# Fitting a helical minibinder to a STAS/SEC14 domain

We start with a 66-residue minibinder, essentially two helices joined by a loop, that has no well-defined way of sitting on its target. That target is a STAS/SEC14 domain-containing protein from Stappiaceae, and the sequence here may be a single domain of it.

Our starting design: QDEFEEMVEQIRELFEVAIELIREAKEDGEDSKIVEMAARATIAKVAVIVLIYLDKKKKKKEEEEQ

Our target: MIEHLTSFPDYVVAVRASGEVTRADYVQTVVPAAEAAMAKHIKVRVLIQIEDDANPSMGLILEDAVFGTRHLMSWGRIAIVSDADWVKRAYAFIRPIMPFELKLFSKAEAEEARVWITEDETAGNG

In silico complex, binder last:
């Protein structure tokens, strides 16, 4: 399932993924939240909390890739919050390739992730 | 249920989307930056799909071996 986290500023799309995560979950929760943010902001930031039990379908990743690529110029920072091993392996491979600013945080670092995803561009030492 | 064929299909669709974006960028007069960003994003997502497939395959093999 995908849960929209509403405790973030409206330029941040924040979600939590747990259990079985489907294409329908993405379309029903992520797309509307992202479109609402893009209607208000030139750049939209993303925070994704991936629980240890998250089991994403490959169709979910395709839908995310299609939506993200169709709005390629709309994305700013992307924070991933997870302890899952497959997430760590994916991050290590994609970080040098991804065209967006991407950071991985452990679940213990969730507060640091919130600070980073919400900070101003000029807060380079914060 | 055939996760391999699902993976192949999804990778194919990803490339189709990337090609479409590249064509649109050329028609709009956008330069190599949009093409580079699309290529990098596509490669990254292909890697994620493959890693998910391999993780699922590993889990299935472990269940069969118990």
């Amino acid at each position: 399932m995908i849960e929209h986290l509403t405790s973030f500023p409206d330029y941040v799309v924040a979600v939590r993924a747990s259990g079985e995560v489907t294409r329908a979950d993405y379309v029903q929760t992520v797309v509307p939240a992202a479109e609402a943010a893009m209607a208000k902001h030139i750049k939209v930031r993303v925070l994704i909390q991936i629980e240890d039990d998250a089991n994403p379908s490959m169709g979910l990743i395709l839908e995310d890739a299609v939506f993200g690529t169709r709005h390629l110029m709309s994305w700013g920072r992307i924070a991933i919050v997870s302890d899952a091993d497959w997430v760590k392996r994916a991050y290590a491979f994609i970080r040098p390739i991804m065209p967006f600013e991407l950071k991985l945080f452990s679940k213990a670092e969730a507060e640091e992730a919130r600070v980073w995803i919400t900070e101003d561009e000029t807060a380079g030492n914060g | 249920q055939d996760e391999f064929e699902e993976m192949v299909e999804q990778i194919r669709e990803l490339f189709e989307v990337a090609i479409e974006l590249i064509r649109e960028a050329k028609e709009d007069g956008e330069d190599s930056k949009i093409v580079e960003m699309a290529a990098r994003a596509t490669i990254a997502k292909v890697a994620v799909i493959v890693l998910i497939y391999l993780d699922k395959k590993k889990k299935k093999k472990e269940e069969e071996e118990q």

Every structure and every effect on binding here comes from computation rather than measurement. Each mutant is built on, and compared with, the best design so far, which we call the reference. Edits are always in the binder, and target residues are flagged as such.

## The middle of helix 2 and its surroundings

We begin with A38I and A44L, and predicted engagement of the target wanes. Both edits put larger hydrophobic side chains on helix 2. With no reliable placement before or after, contacts cannot tell us why, and we keep the starting design.

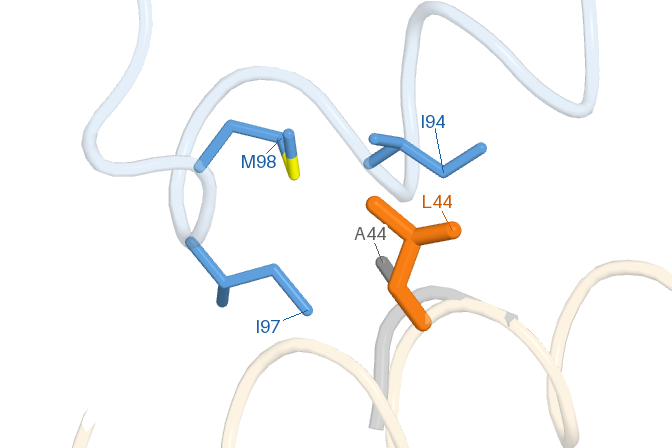
A44L is shown with the old side chain in gray, the new one in orange, and target I94, I97 and M98 in blue. The close-ups each come from a single predicted structure, whose polar contacts are dashed; only those that persist from model to model count as bonds in the text.

Next comes A41L, which raises predicted binding. The binder now has a definite position, with this helix 2 leucine nestled against target T69, M98, P99 and F100. Leucine plausibly reaches into a largely nonpolar patch that alanine is too short to fill. This mutant becomes the reference.

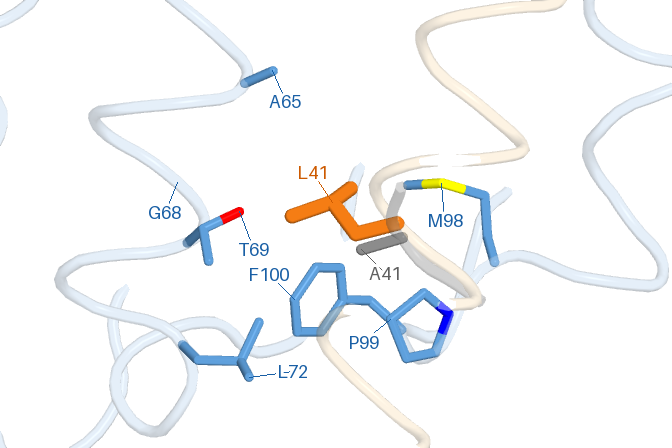
Here is A41L among target T69, M98, P99 and F100.

For the mutant with E3T, M7F and R40K, we'd expect binding far weaker than the reference's. In the reference, M7 on helix 1 rests on target M58, which E3 grazes. On helix 2, R40 lies against target I97 and P99 and hydrogen-bonds to the backbone of target I97 and M98. The mutant has no dependable placement, but we cannot single out a culprit. We discard all three edits.

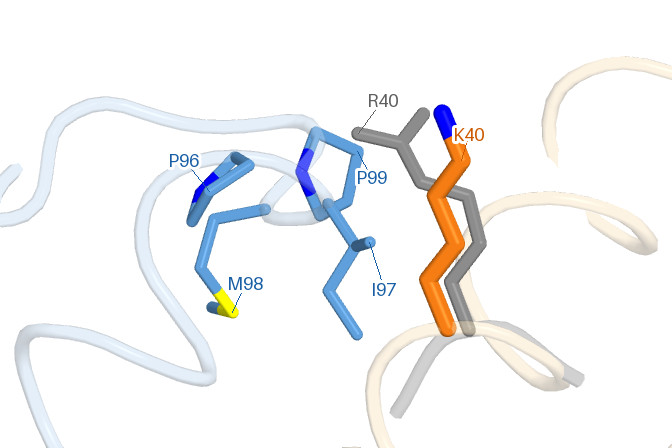
R40K appears beside target I97, M98 and P99.

## The far end of helix 2 and other contact points

Binding-wise, the I52V mutant is predicted to be improved. The isoleucine touches target P56, I61 and W86; the valine exchanges target P56 for M58. Elsewhere, binder Q10 gains a hydrogen bond to the backbone of target M58, while binder E6 and M7 leave that residue. Removing a carbon may let the helices settle differently. We carry V52 forward.

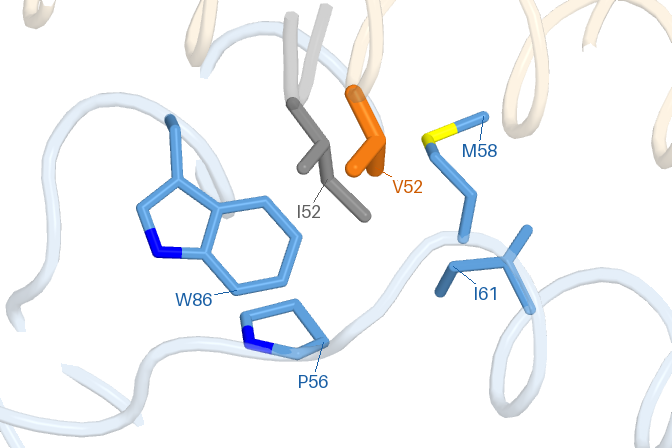
I52V is seen with target P56, M58, I61 and W86.

After K56N, the modelled binder holds on to the target far more loosely than the reference does. The lysine hydrogen-bonds to target N55 and the backbone of target P56, and lies along target S57 and M58. With asparagine, the whole binder loses its defined position. Asparagine is polar too, but probably too short to span the gap, so K56 stays.

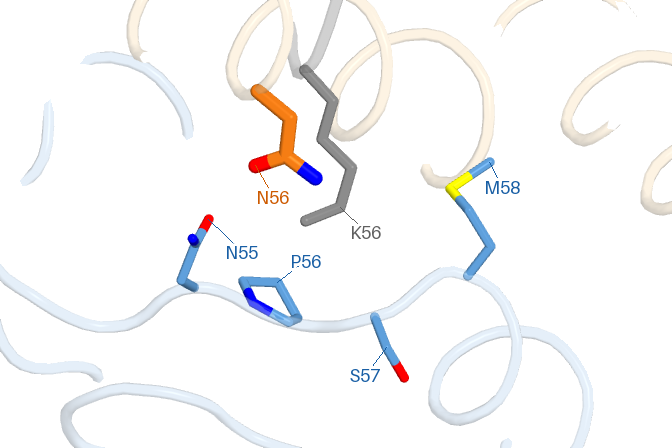
K56N is shown alongside target N55, P56, S57 and M58.

Now we assess L14A, I34E, I43L and L51V together; this mutant is predicted to bind much less strongly than the reference. Beforehand, L14 meets target A65, I34 brushes target L72 and M73, I43 meets target I97, and L51 covers target A90 and F93. Afterwards, no clear arrangement emerges. Shrinking, reshaping or charging so many hydrophobic side chains at once may be too much, and we keep none of these edits.

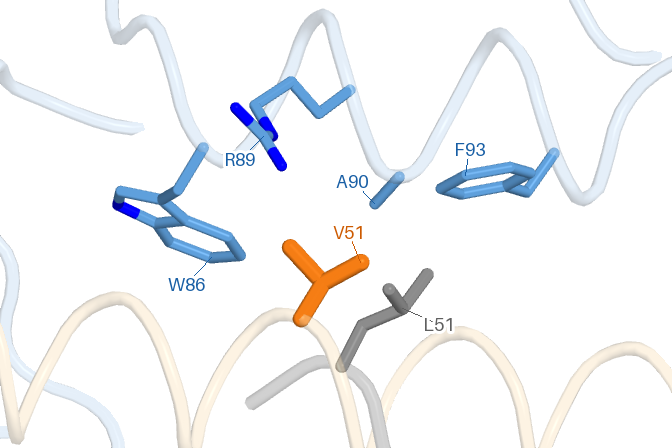
L51V appears with target W86, A90 and F93.

## Facing the target's I61 to T69 stretch and W86

With Q10Y, D28E and K45H, predicted engagement of the target intensifies. On helix 1, Y10 gives up glutamine's hydrogen bond but spreads its ring over target M58, G59 and L62. On helix 2, H45 replaces lysine's salt bridge to target D64 with a hydrogen bond, keeps target A65 and adds target I61. Position 28 makes no lasting contact either way. Broader packing may explain the gain, and all three edits join the reference.

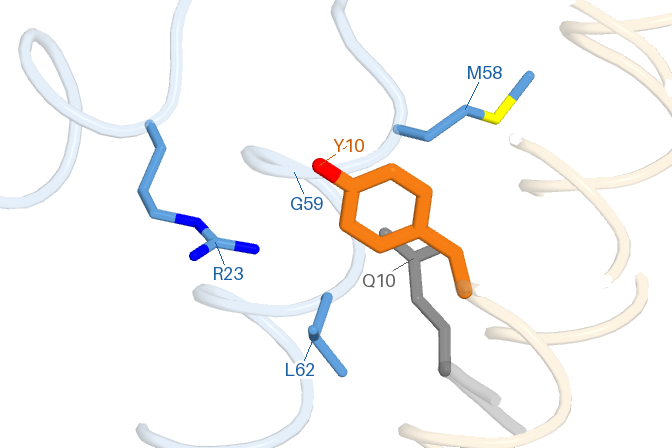
Here is Q10Y beside target M58, G59 and L62.

Here H45F, L51T and D55H lower predicted binding. Phenylalanine at 45 loses target I61 and has no polar atom to bond with target D64. Farther along helix 2, position 51 still touches target A90, and 55 still touches target W86. The lost hydrogen bond is a reasonable suspect, though it is not tested alone. The reference stands.

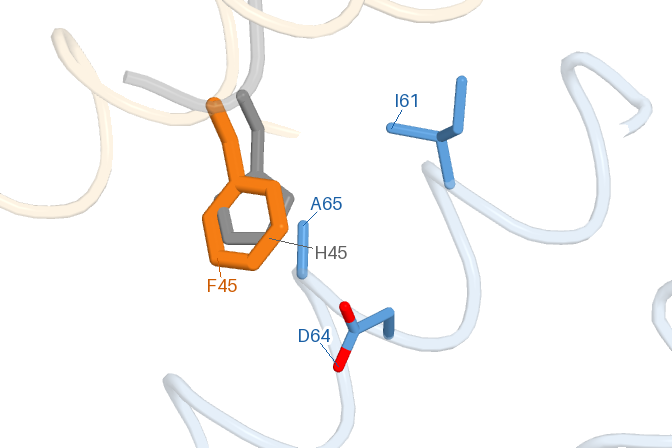
H45F is shown with target I61, D64 and A65.

For A44F, V52I and Y53F, all on helix 2, we'd expect much weaker binding than the reference's. F44 keeps alanine's partners, target I94 and M98; I52 trades target W86 for M58; and F53 leans more fully on target M58. Meanwhile, binder L41 loses target G68 and M98. The added bulk may disturb the seating of the helix, and we leave these edits behind.

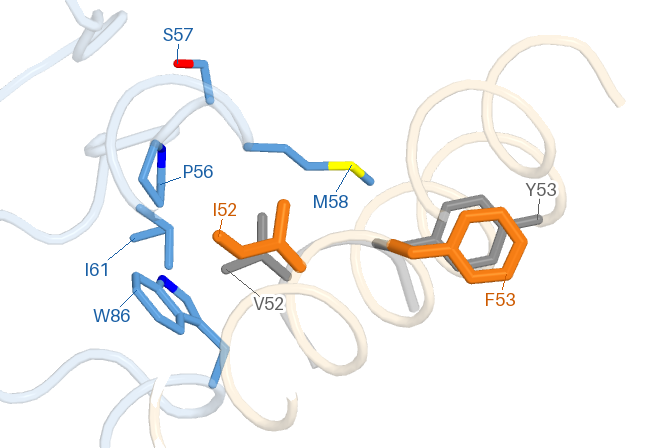
V52I and Y53F appear with target P56, M58, I61 and W86.

Binding-wise, the mutant with L21D, A38H and H45F is predicted to be badly impaired. On helix 1, aspartate at 21 loses leucine's contact with target T69. H38 hydrogen-bonds to the backbone of that threonine, while F45 again forfeits the bond to target D64. The whole binder shifts, taking its M37 off target M73 and F100. A new hydrogen bond apparently cannot repay those losses, so the reference is unchanged.

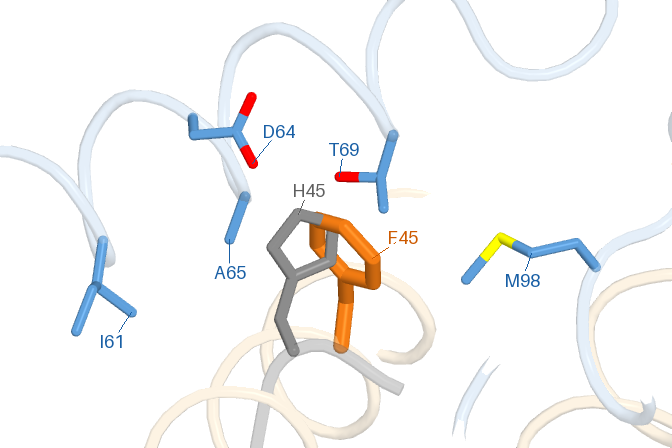
H45F is seen among target I61, D64, A65 and T69.

After E9S and L51V, we expect the binder to hold on more tightly than the reference does. V51 keeps target A90 and adds target W86. Position 9, on helix 1, has no persistent partner before or after, but binder E24 gains a salt bridge to target R70. We adopt both edits. Notice that L51V also belongs to an earlier losing mutant: a group's result is no verdict on each member.

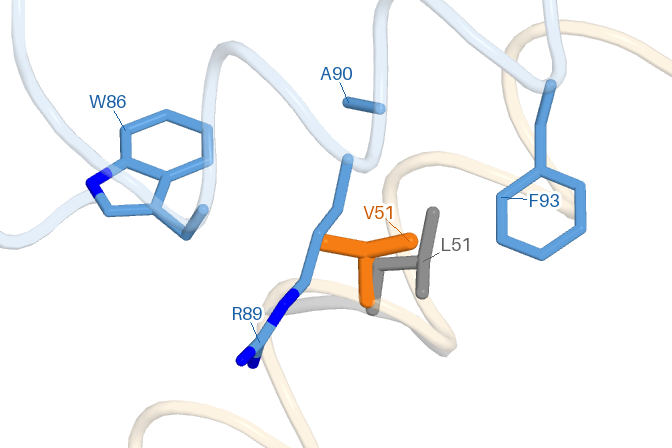
Here is L51V with target W86, R89, A90 and F93.

We next assess Y10G, L14W and L41K; the mutant binds far less strongly than the reference in the prediction. Glycine removes the ring lying on target M58, G59 and L62, and tends to destabilize helices. W14 broadens its contacts and hydrogen-bonds to target T69. K41 loses target M98 and brings a charge against target P99 and F100. Losing the ring and burying a charge could both be costly, and we retain the reference.

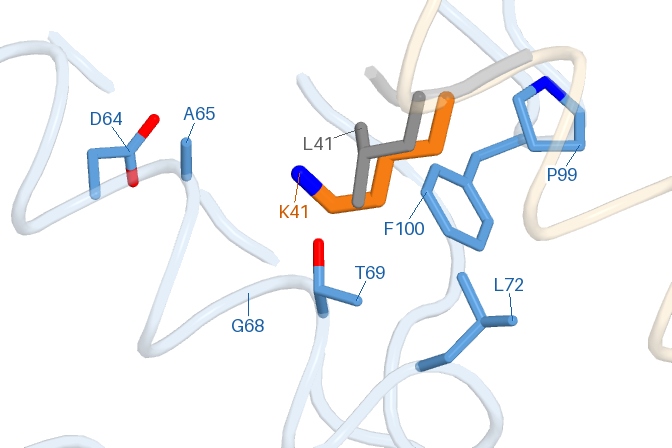
L41K is shown among target T69, L72, P99 and F100.

With H45Y and K56Q, modelled engagement of the target weakens. Yet Y45 still hydrogen-bonds to target D64, and Q56 preserves lysine's bonds to target N55 and P56. Binder L41 does lose target G68, but the contacts offer no clear explanation. We stay with H45 and K56.

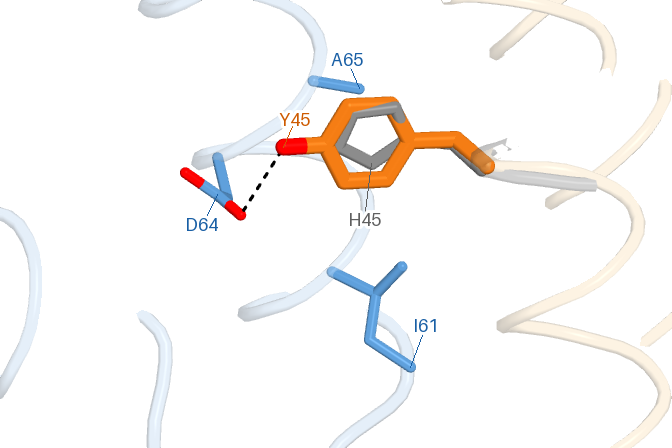
H45Y appears beside target I61, D64 and A65.

## Helix 2 around the target's F93 and I94

Here A47I and V51M keep predicted binding roughly steady. I47 extends beyond target F93 to I94, while M51 exchanges target W86 for F93, and binder A44 loses target M98. The nonpolar gains and losses may simply cancel, and the reference stays.

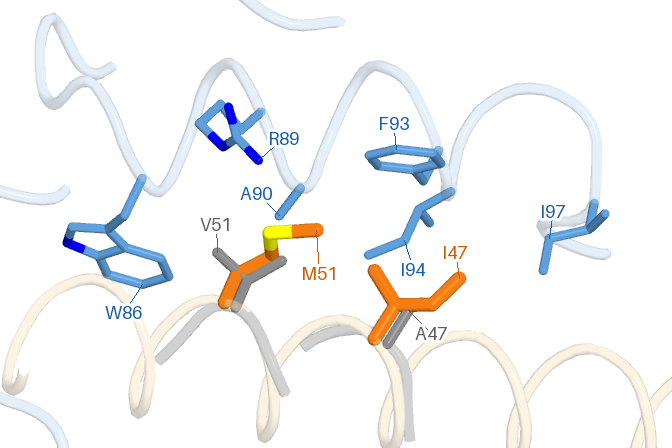
V51M and A47I are shown with target W86, A90, F93 and I94.

For the A44D and K56M mutant, we'd expect binding far below the reference's. A44 sits against target I94, I97 and M98. Aspartate keeps only the first of these and hydrogen-bonds to the backbone of target R95. M56 cannot form lysine's hydrogen bonds and has no stable partner. A charge in a greasy patch and a missing polar tip are both plausible costs. Neither edit is kept.

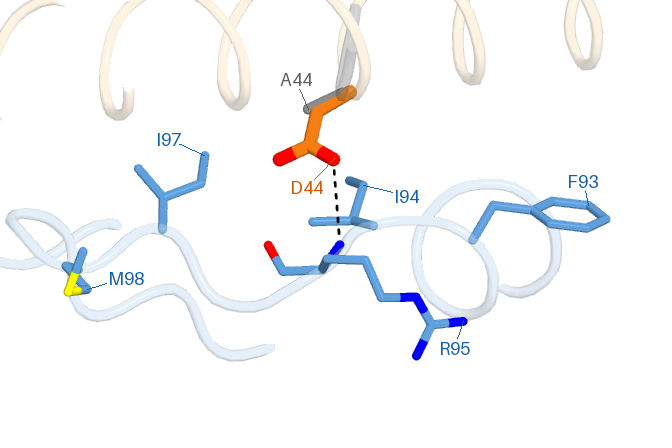
Here is A44D beside target I94, R95, I97 and M98.

Binding-wise, the mutant with E13Q, E30K and A47I is computed to be improved. I47 again reaches target F93 and I94, this time with binder V51 in place. Q13 on helix 1 stays on target L62, and loop position 30 remains without a regular contact. Binder E24 loses its salt bridge, but binder K58 no longer crowds the like-charged target R89. Packing and the reduced negative charge may both contribute, and all three edits go forward.

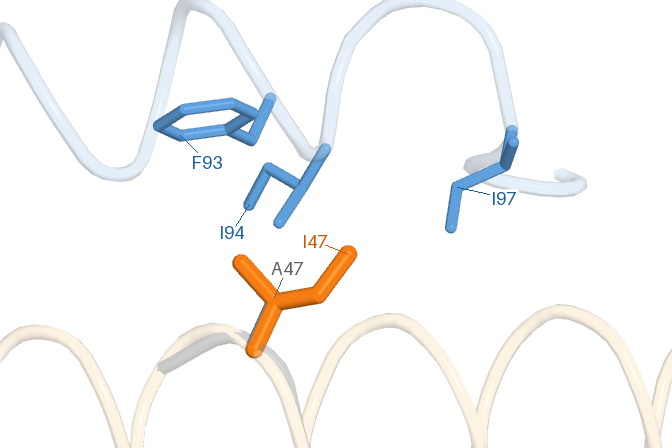
A47I appears with target F93, I94 and I97.

After I11V, V48L and I49N, the binder is predicted to hold on more loosely than the reference does. Position 11, on helix 1, has no sustained contact either way. L48 keeps target I61 but loses target I94, and N49 keeps target M58 but loses target I61. A polar amide probably suits this hydrophobic surface less well than isoleucine. We set the mutant aside.

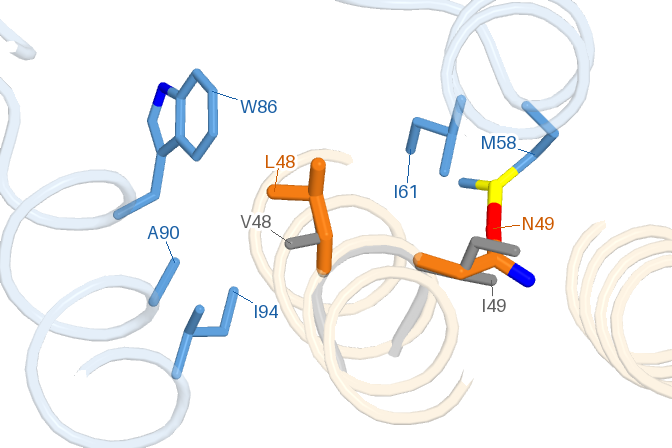
V48L and I49N are seen with target M58, I61 and I94.

Now we assess Q1S, I34V, A38I and V48L; this mutant is predicted to bind more strongly than the reference. I38 rests on target T69 and L72, which alanine only skims, while V34 eases away from target M73. L48 again gives up target I94, position 1 has no consistent partner, and binder R40 loses its hydrogen bonds to the target backbone. Better filling at 38 may outweigh these losses, though no mutant isolates it. We keep all four edits.

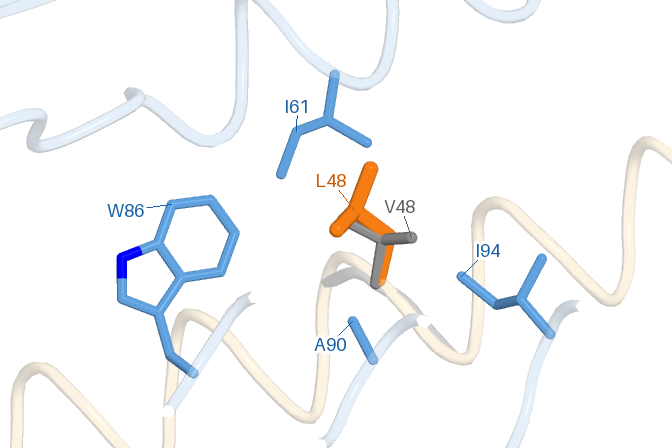
V48L is shown among target I61, W86, A90 and I94.

## What this target wants

That last mutant is our best design overall, with a confidently modelled interface and far better predicted binding than the start. It carries Q1S, E9S, Q10Y, E13Q, D28E, E30K, I34V, A38I, A41L, K45H, A47I, V48L, L51V and I52V.

Its sequence: SDEFEEMVSYIRQLFEVAIELIREAKEEGKDSKVVEMIARLTIAHVILIVVVYLDKKKKKKEEEEQ

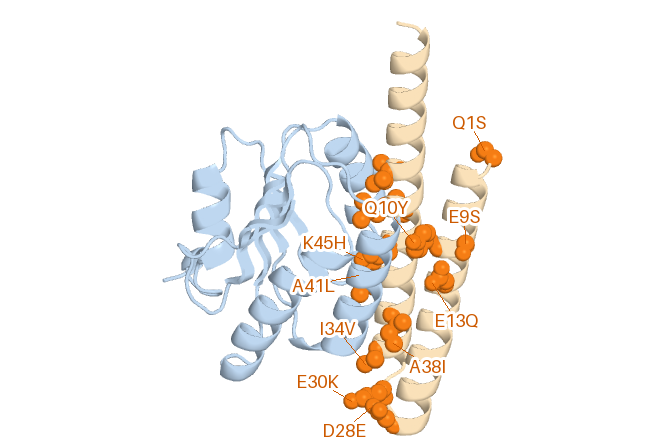
The whole final complex shows the target in pale blue and the binder in pale orange, with side chains that differ from the start as orange spheres.

The predictions favor a long hydrophobic face on helix 2. The clearest evidence is for leucine at 41, against target T69 and M98 to F100, and a compact valine at 52, against target I61 and W86. Grouped edits also support isoleucine at 38, 47 and 49, a small alanine at 44, and valine at 51. Binder M37 and R40 add cover around target P99, while helix 1 lays Y10, L14, V17 and L21 along the target from M58 to R70.

For polar contacts, the predictions favor histidine at 45, bonding to target D64, and a long lysine at 56, reaching the backbone of target P56. They disfavor shortening that lysine to asparagine. More tentatively, because these edits come in groups, they argue against charge at 21, 41 or 44, bulk at 44, phenylalanine at 45, a polar side chain at 49, and removing the ring at 10.